Scientist: The target is the ATP-cone domain of NrdR, a transcriptional repressor from Yersinia enterocolitica. The site is a mostly helical surface in the domain's C-terminal half, and the binder is a nanobody.

Target sequence: PRVIKSDDVREPFNEEKLRRGMLKALEKRPVSSDDVETAISHIKSQLRATGEREVPTKMVGNLVMEALKRLDKVAYIRFASVYRSFEDIRE

Starting nanobody: EVQLVESGGGLVQPGRSLTLSCAASGSISSSDIMGWYRQAPGKQRELVAAIVERNIVYADSVKGRFTISRDNAKNSIYLQMNSLRPEDTALYYCARLIASSTFRFYWGQGTQVTVSS

Colleague: All the structures and binding effects here are computed predictions, with no laboratory measurement behind them. Numbering is sequential along each chain and follows no antibody scheme. Each variant is built on and compared with the template, meaning the best design so far.

Scientist: I only have budget for variants that improve binding. Does A50R qualify?

Colleague: It doesn't; predicted binding falls sharply. Ala50 in CDR2 only grazes target Ile77, and with arginine there the nanobody has no reliable placement. A long, charged side chain probably fits poorly beside that hydrophobic residue.

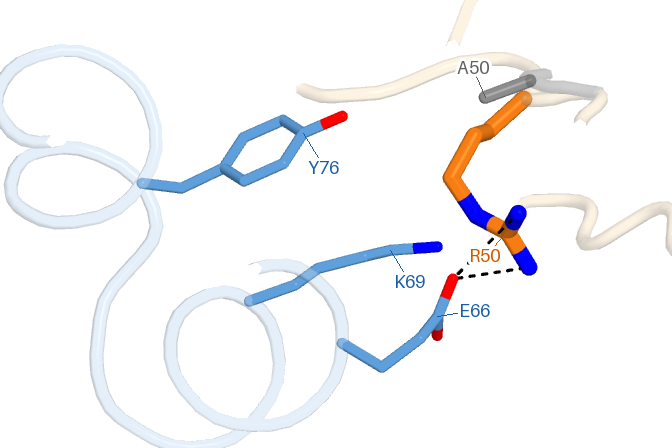
A50R, with the old binder laid onto the new pose, the old side chain gray, the new one orange, and target Glu66, Lys69 and Tyr76 blue. Here and below, any dashes link polar atoms that lie close in one sampled model; only those that persist from model to model count as bonds in the text.

Scientist: Will the target be bound less tightly after R104W?

Colleague: Yes, less tightly, by prediction. Arg104 in CDR3 has no lasting target contact. Tryptophan reaches target Asp88, but binder Leu97 loses target Tyr76 and binder Phe103 loses target Asn62, so the new packing may come at its neighbours' expense.

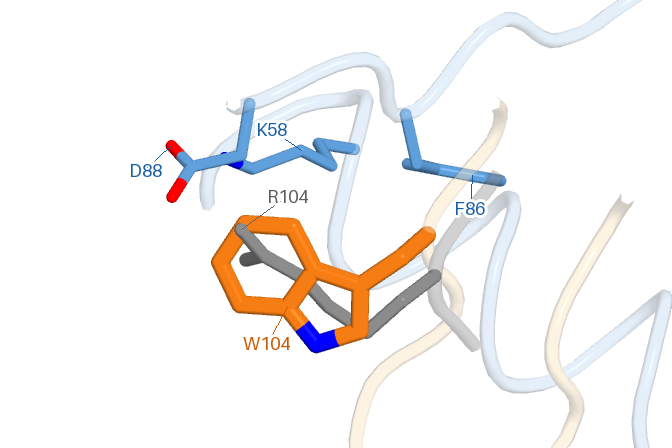
R104W with target Lys58, Phe86 and Asp88.

Scientist: Would F103G hurt the binder's grip?

Colleague: Yes, it is expected to weaken binding. Phe103 in CDR3 lies against target Asn62, Met65, Glu66 and Tyr76. Glycine has no side chain to cover that patch, and the pose becomes uncertain, suggesting that the ring is an anchor.

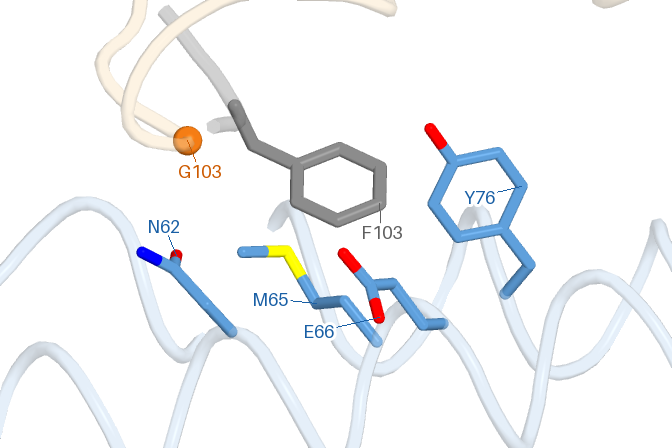
F103G with target Asn62, Met65, Glu66 and Tyr76.

Scientist: How does L97M affect the thermodynamic favourability of binding?

Colleague: It is predicted to be about the same. Leu97 in CDR3 rests against target Tyr76, whereas the more flexible methionine just brushes target Ala80. The pose shifts, and new contacts, including binder Tyr37 against target Ser85, may compensate. The template keeps leucine.

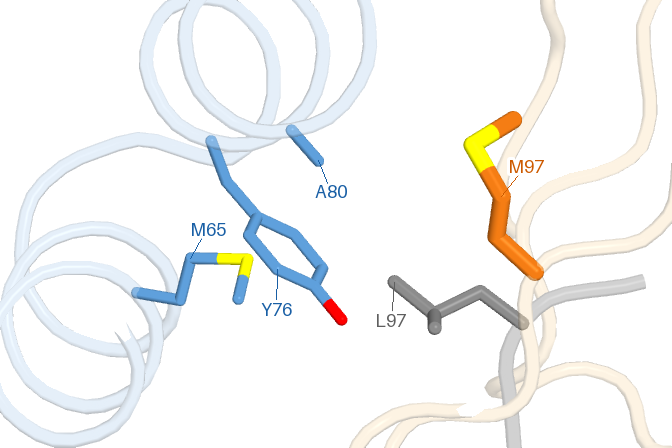
L97M with target Met65, Tyr76 and Ala80.

Scientist: Does F103R help or hurt?

Colleague: It hurts predicted binding. The ring's contacts with target Asn62, Met65, Glu66 and Tyr76 give way to an uncertain pose. Arginine could in principle pair with that glutamate, but it apparently cannot replace aromatic packing.

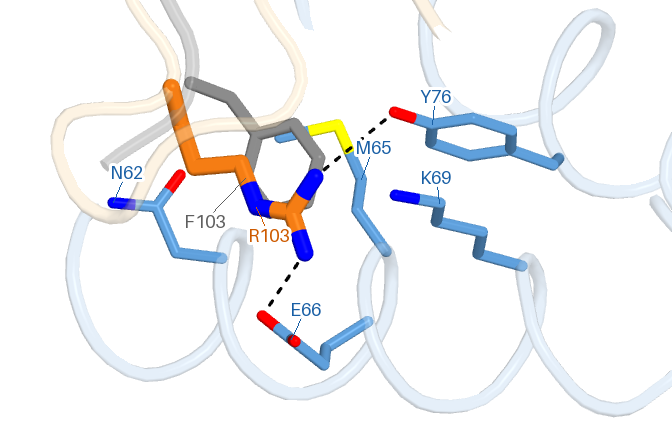
F103R with target Asn62, Met65, Glu66, Lys69 and Tyr76.

Scientist: Does F105W earn a place in my budget?

Colleague: It does; predicted binding goes up, and this becomes the template. Phe105 in CDR3 touches target Ala80, while the larger tryptophan spans target Ala80 and Arg84. Binder Trp107 also meets that arginine, and framework Tyr37 gains a hydrogen bond to target Ser81. The broader ring probably fills this edge of the site better.

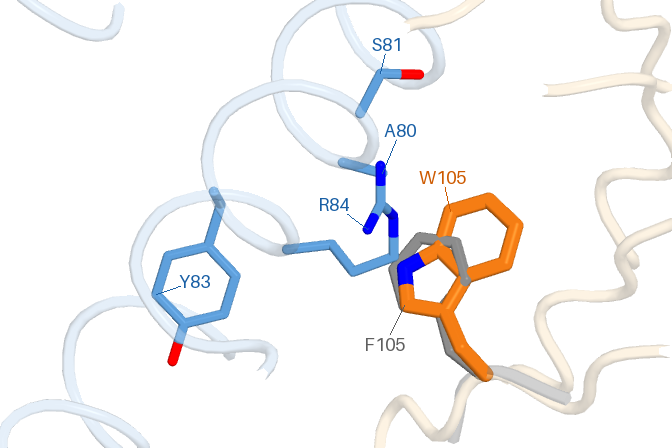
F105W with target Ala80, Ser81, Tyr83 and Arg84.

Scientist: Will the target be held less tightly after I51W?

Colleague: Yes, the modelled hold is looser. Ile51 in CDR2 skims target Ile77, and tryptophan finds no stable partner. Binder Asp32 gains a salt bridge to target Lys69, but binder Asn55 and Val57 lose target Lys73 and Val74, respectively. The bulk may unseat CDR2.

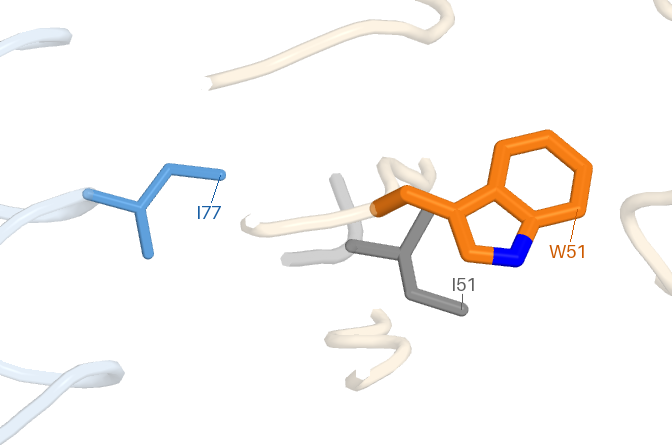
I51W with target Ile77.

Scientist: Would A50L hurt the grip on the target?

Colleague: No, predicted binding holds steady, so alanine stays. Leucine turns a marginal contact into packing against target Ile77 and Ser81. However, binder Tyr37 loses its packing on that serine and moves its hydrogen bond to the serine's backbone. It looks like an even trade, with leucine tolerated where arginine is not.

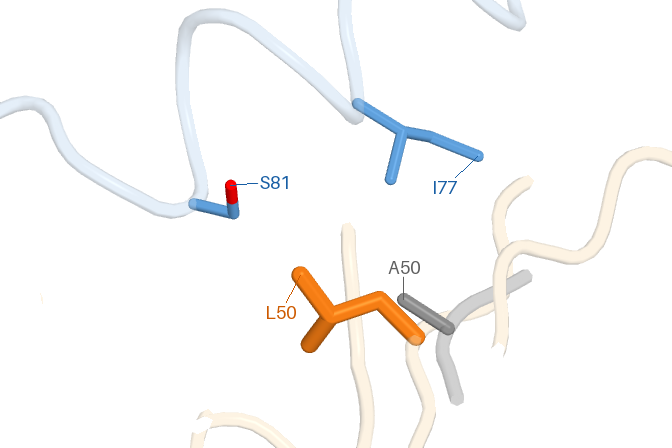
A50L with target Ile77 and Ser81.

Scientist: What does L97W do to the favourability of binding?

Colleague: It goes down in the prediction. Where leucine meets only target Tyr76, tryptophan hydrogen-bonds to it and also reaches target Met65, Ala80 and Tyr83. Yet binder Tyr37 loses its packing and hydrogen bond with target Ser81. Making room for the large ring may cost more than its contacts return.

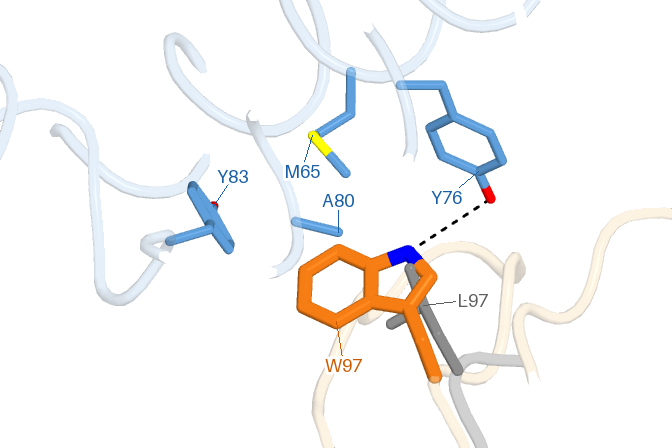
L97W with target Met65, Tyr76, Ala80 and Tyr83.

Scientist: Does F103Y help or hurt?

Colleague: Neither, as modelled. Tyrosine keeps phenylalanine's packing partners, adds a hydrogen bond to target Lys69 and bonds through its backbone to target Arg84, which binder Trp107 no longer touches. The shared aromatic ring seems to be what matters, and the template is unchanged.

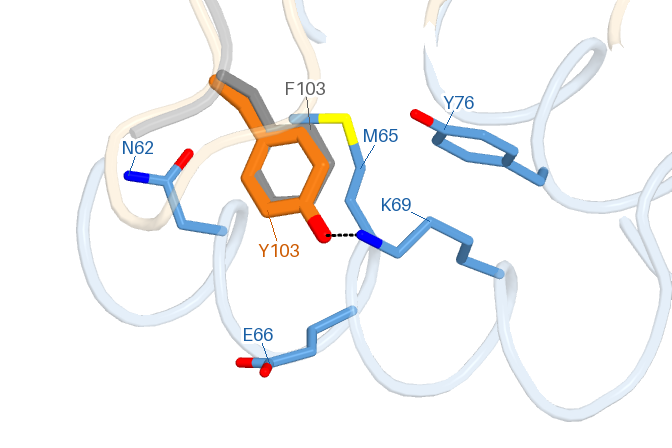
F103Y with target Asn62, Met65, Glu66, Lys69 and Tyr76.

Scientist: If I pay only for improved binding, does E53Y qualify?

Colleague: It doesn't; computed binding drops. Glu53 in CDR2 lightly touches target Lys73. Tyrosine packs against that lysine, but binder Val52 loses its own contact there, and binder Leu97 loses target Tyr76. Removing a negative charge near the lysine may also cost something.

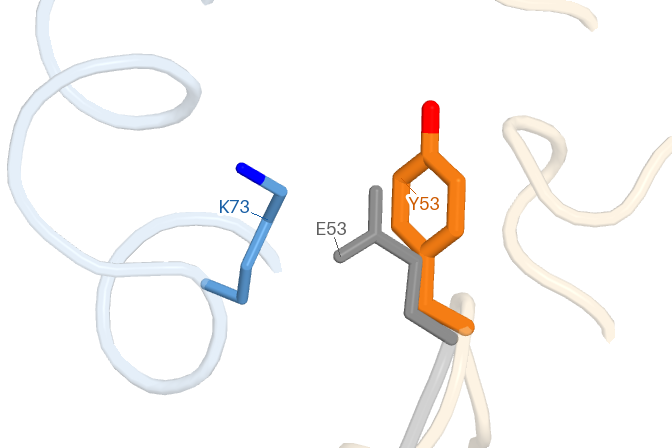
E53Y with target Lys73.

Scientist: Will binding be less tight after N55W?

Colleague: No, it is predicted to be about equally tight. Asn55 in CDR2 already leans on target Lys73, and tryptophan does the same. Contacts shift elsewhere, but the larger side chain finds no additional partner and is not carried forward.

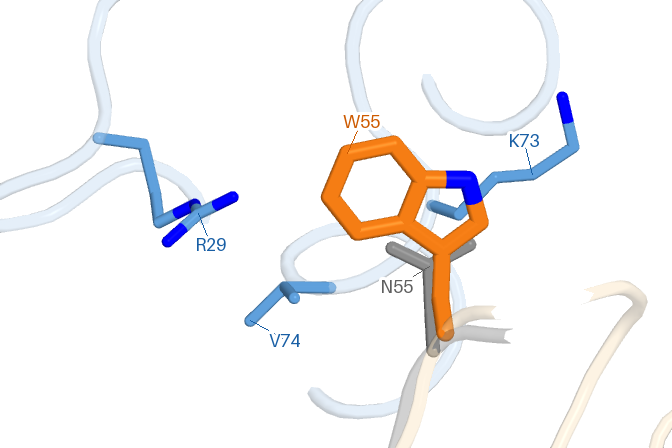
N55W with target Arg29, Lys73 and Val74.

Scientist: Would V57E weaken the binder's grip?

Colleague: No, it is expected to improve it slightly, making this the template. Val57 in CDR2 sits against target Val74 and Ile77. Glutamate keeps both contacts and extends to target Arg78, forming a salt bridge. The cost of drawing charged groups out of water may keep the gain small.

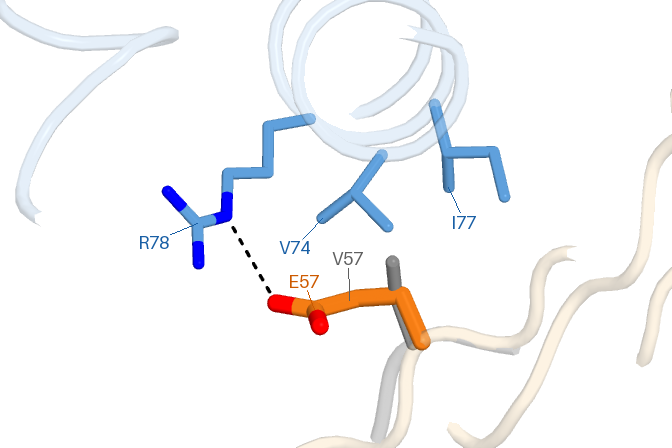
V57E with target Val74, Ile77 and Arg78.

Scientist: On this template, how does F103Y affect the favourability of binding?

Colleague: The computed favourability is essentially unaffected. The ring covers the same patch, with added hydrogen bonds to target Glu66 and Lys69 and one from its backbone to target Arg84. These may merely replace bonds to water. The binder keeps Phe103.

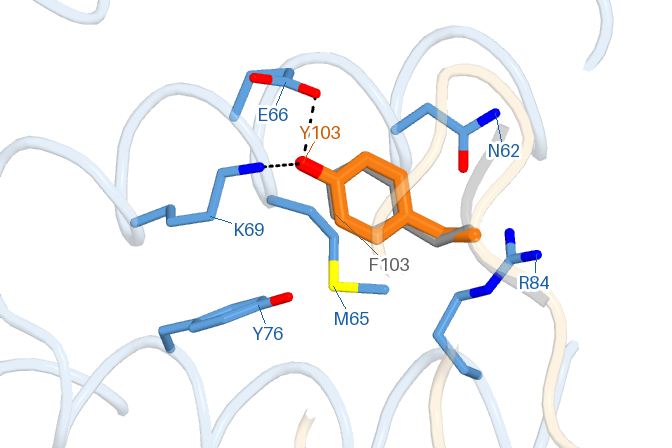
F103Y with target Asn62, Met65, Glu66, Lys69, Tyr76 and Arg84.

Scientist: Does T102D help or hurt?

Colleague: It helps predicted binding and joins the template. Thr102 in CDR3 hardly reaches target Asn62. Aspartate hydrogen-bonds to it and, through its backbone, to target Lys58, while the backbone of binder Ser31 gains a bond to target Tyr76. A short hydrogen-bond acceptor seems to suit this polar end of the site.

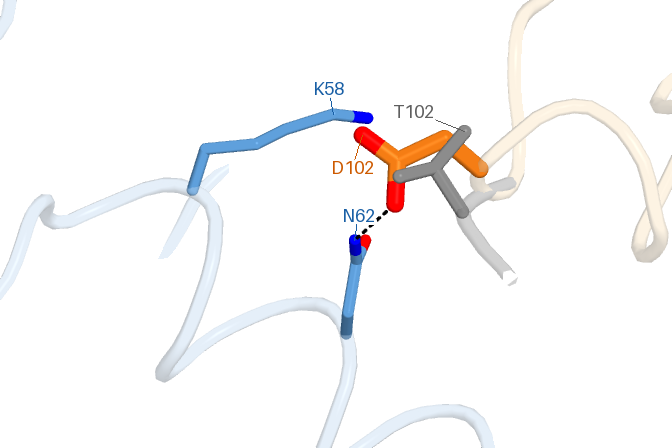
T102D with target Lys58 and Asn62.

Scientist: Does the reverse substitution E57V qualify for my budget?

Colleague: It doesn't; predicted binding is flat. Valine retains target Val74 and Ile77 but gives up target Arg78. Meanwhile binder Asp102 gains a salt bridge to target Lys58, which may offset the lost one. Glu57 stays in the template, though it looks dispensable here.

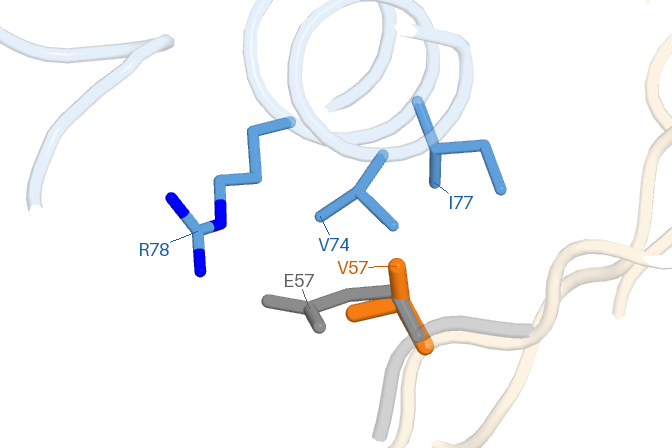
E57V with target Val74, Ile77 and Arg78.

Scientist: Will the target be bound less tightly after D102E?

Colleague: Yes, according to the prediction. Glutamate forms a salt bridge with target Lys58 but loses aspartate's hydrogen bonds to that lysine and target Asn62. Binder Ser31 and Trp105 also lose hydrogen bonds. Since the charge is unchanged, the extra methylene probably spoils the geometry.

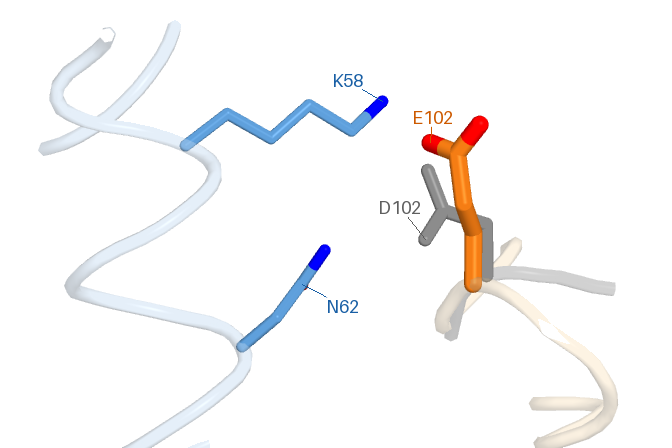
D102E with target Lys58 and Asn62.

Scientist: Would F103S hurt the binder's hold?

Colleague: Yes, modelled binding weakens. Serine hydrogen-bonds to target Asn62 but gives up the ring's packing, and binder Ser31 and Leu97 both lose target Tyr76. A small polar group appears unable to stand in for a broad aromatic surface.

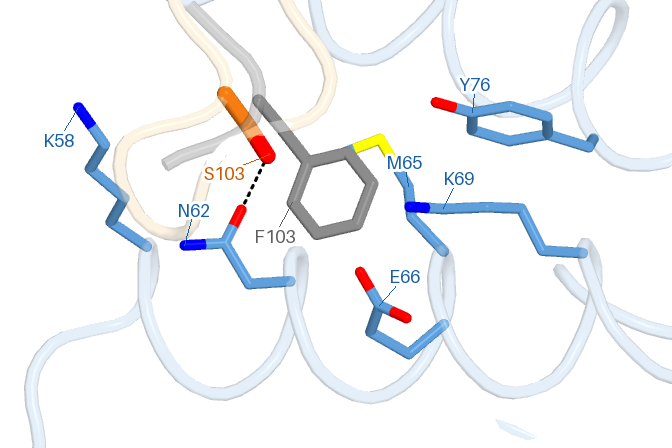
F103S with target Lys58, Asn62, Met65, Glu66, Lys69 and Tyr76.

Scientist: Which design is best overall?

Colleague: V57E/T102D/F105W is predicted to bind far better than the starting nanobody, with moderate confidence in its modelled interface.

Its sequence: EVQLVESGGGLVQPGRSLTLSCAASGSISSSDIMGWYRQAPGKQRELVAAIVERNIEYADSVKGRFTISRDNAKNSIYLQMNSLRPEDTALYYCARLIASSDFRWYWGQGTQVTVSS

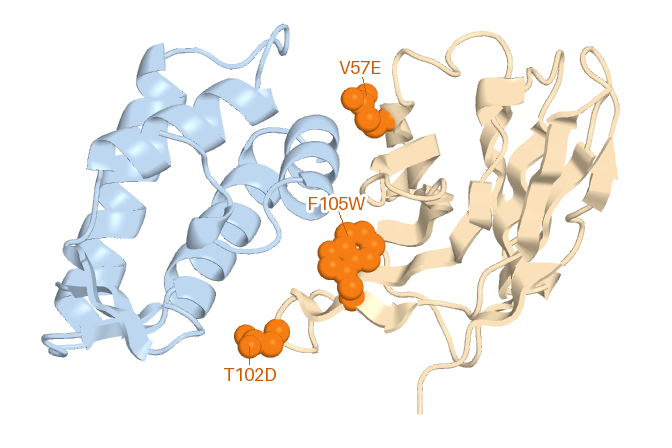
The final complex, with the target pale blue, the binder pale orange and the substituted side chains as orange spheres.

Scientist: What does this target want from a binder?

Colleague: The predictions favour a CDR3 with an aromatic ring at 103, either phenylalanine or tyrosine, against target Met65 and Tyr76. They prefer tryptophan at 105 over target Ala80, and the short aspartate at 102 beside target Lys58 and Asn62. Binder Ile33, Val52 and Leu97 provide hydrophobic cover around target Tyr76 and Ile77, while framework Tyr37 and Leu47 meet target Ser81. Binder position 57 accepts valine or glutamate, with at most a slight advantage from pairing with target Arg78.

In the binder, the predictions argue against removing the ring at 103, lengthening the acid at 102, putting arginine at 50 or tyrosine at 53, and placing tryptophan at 51, 97 or 104. Added bulk seems worthwhile only where it leaves the surrounding contacts intact.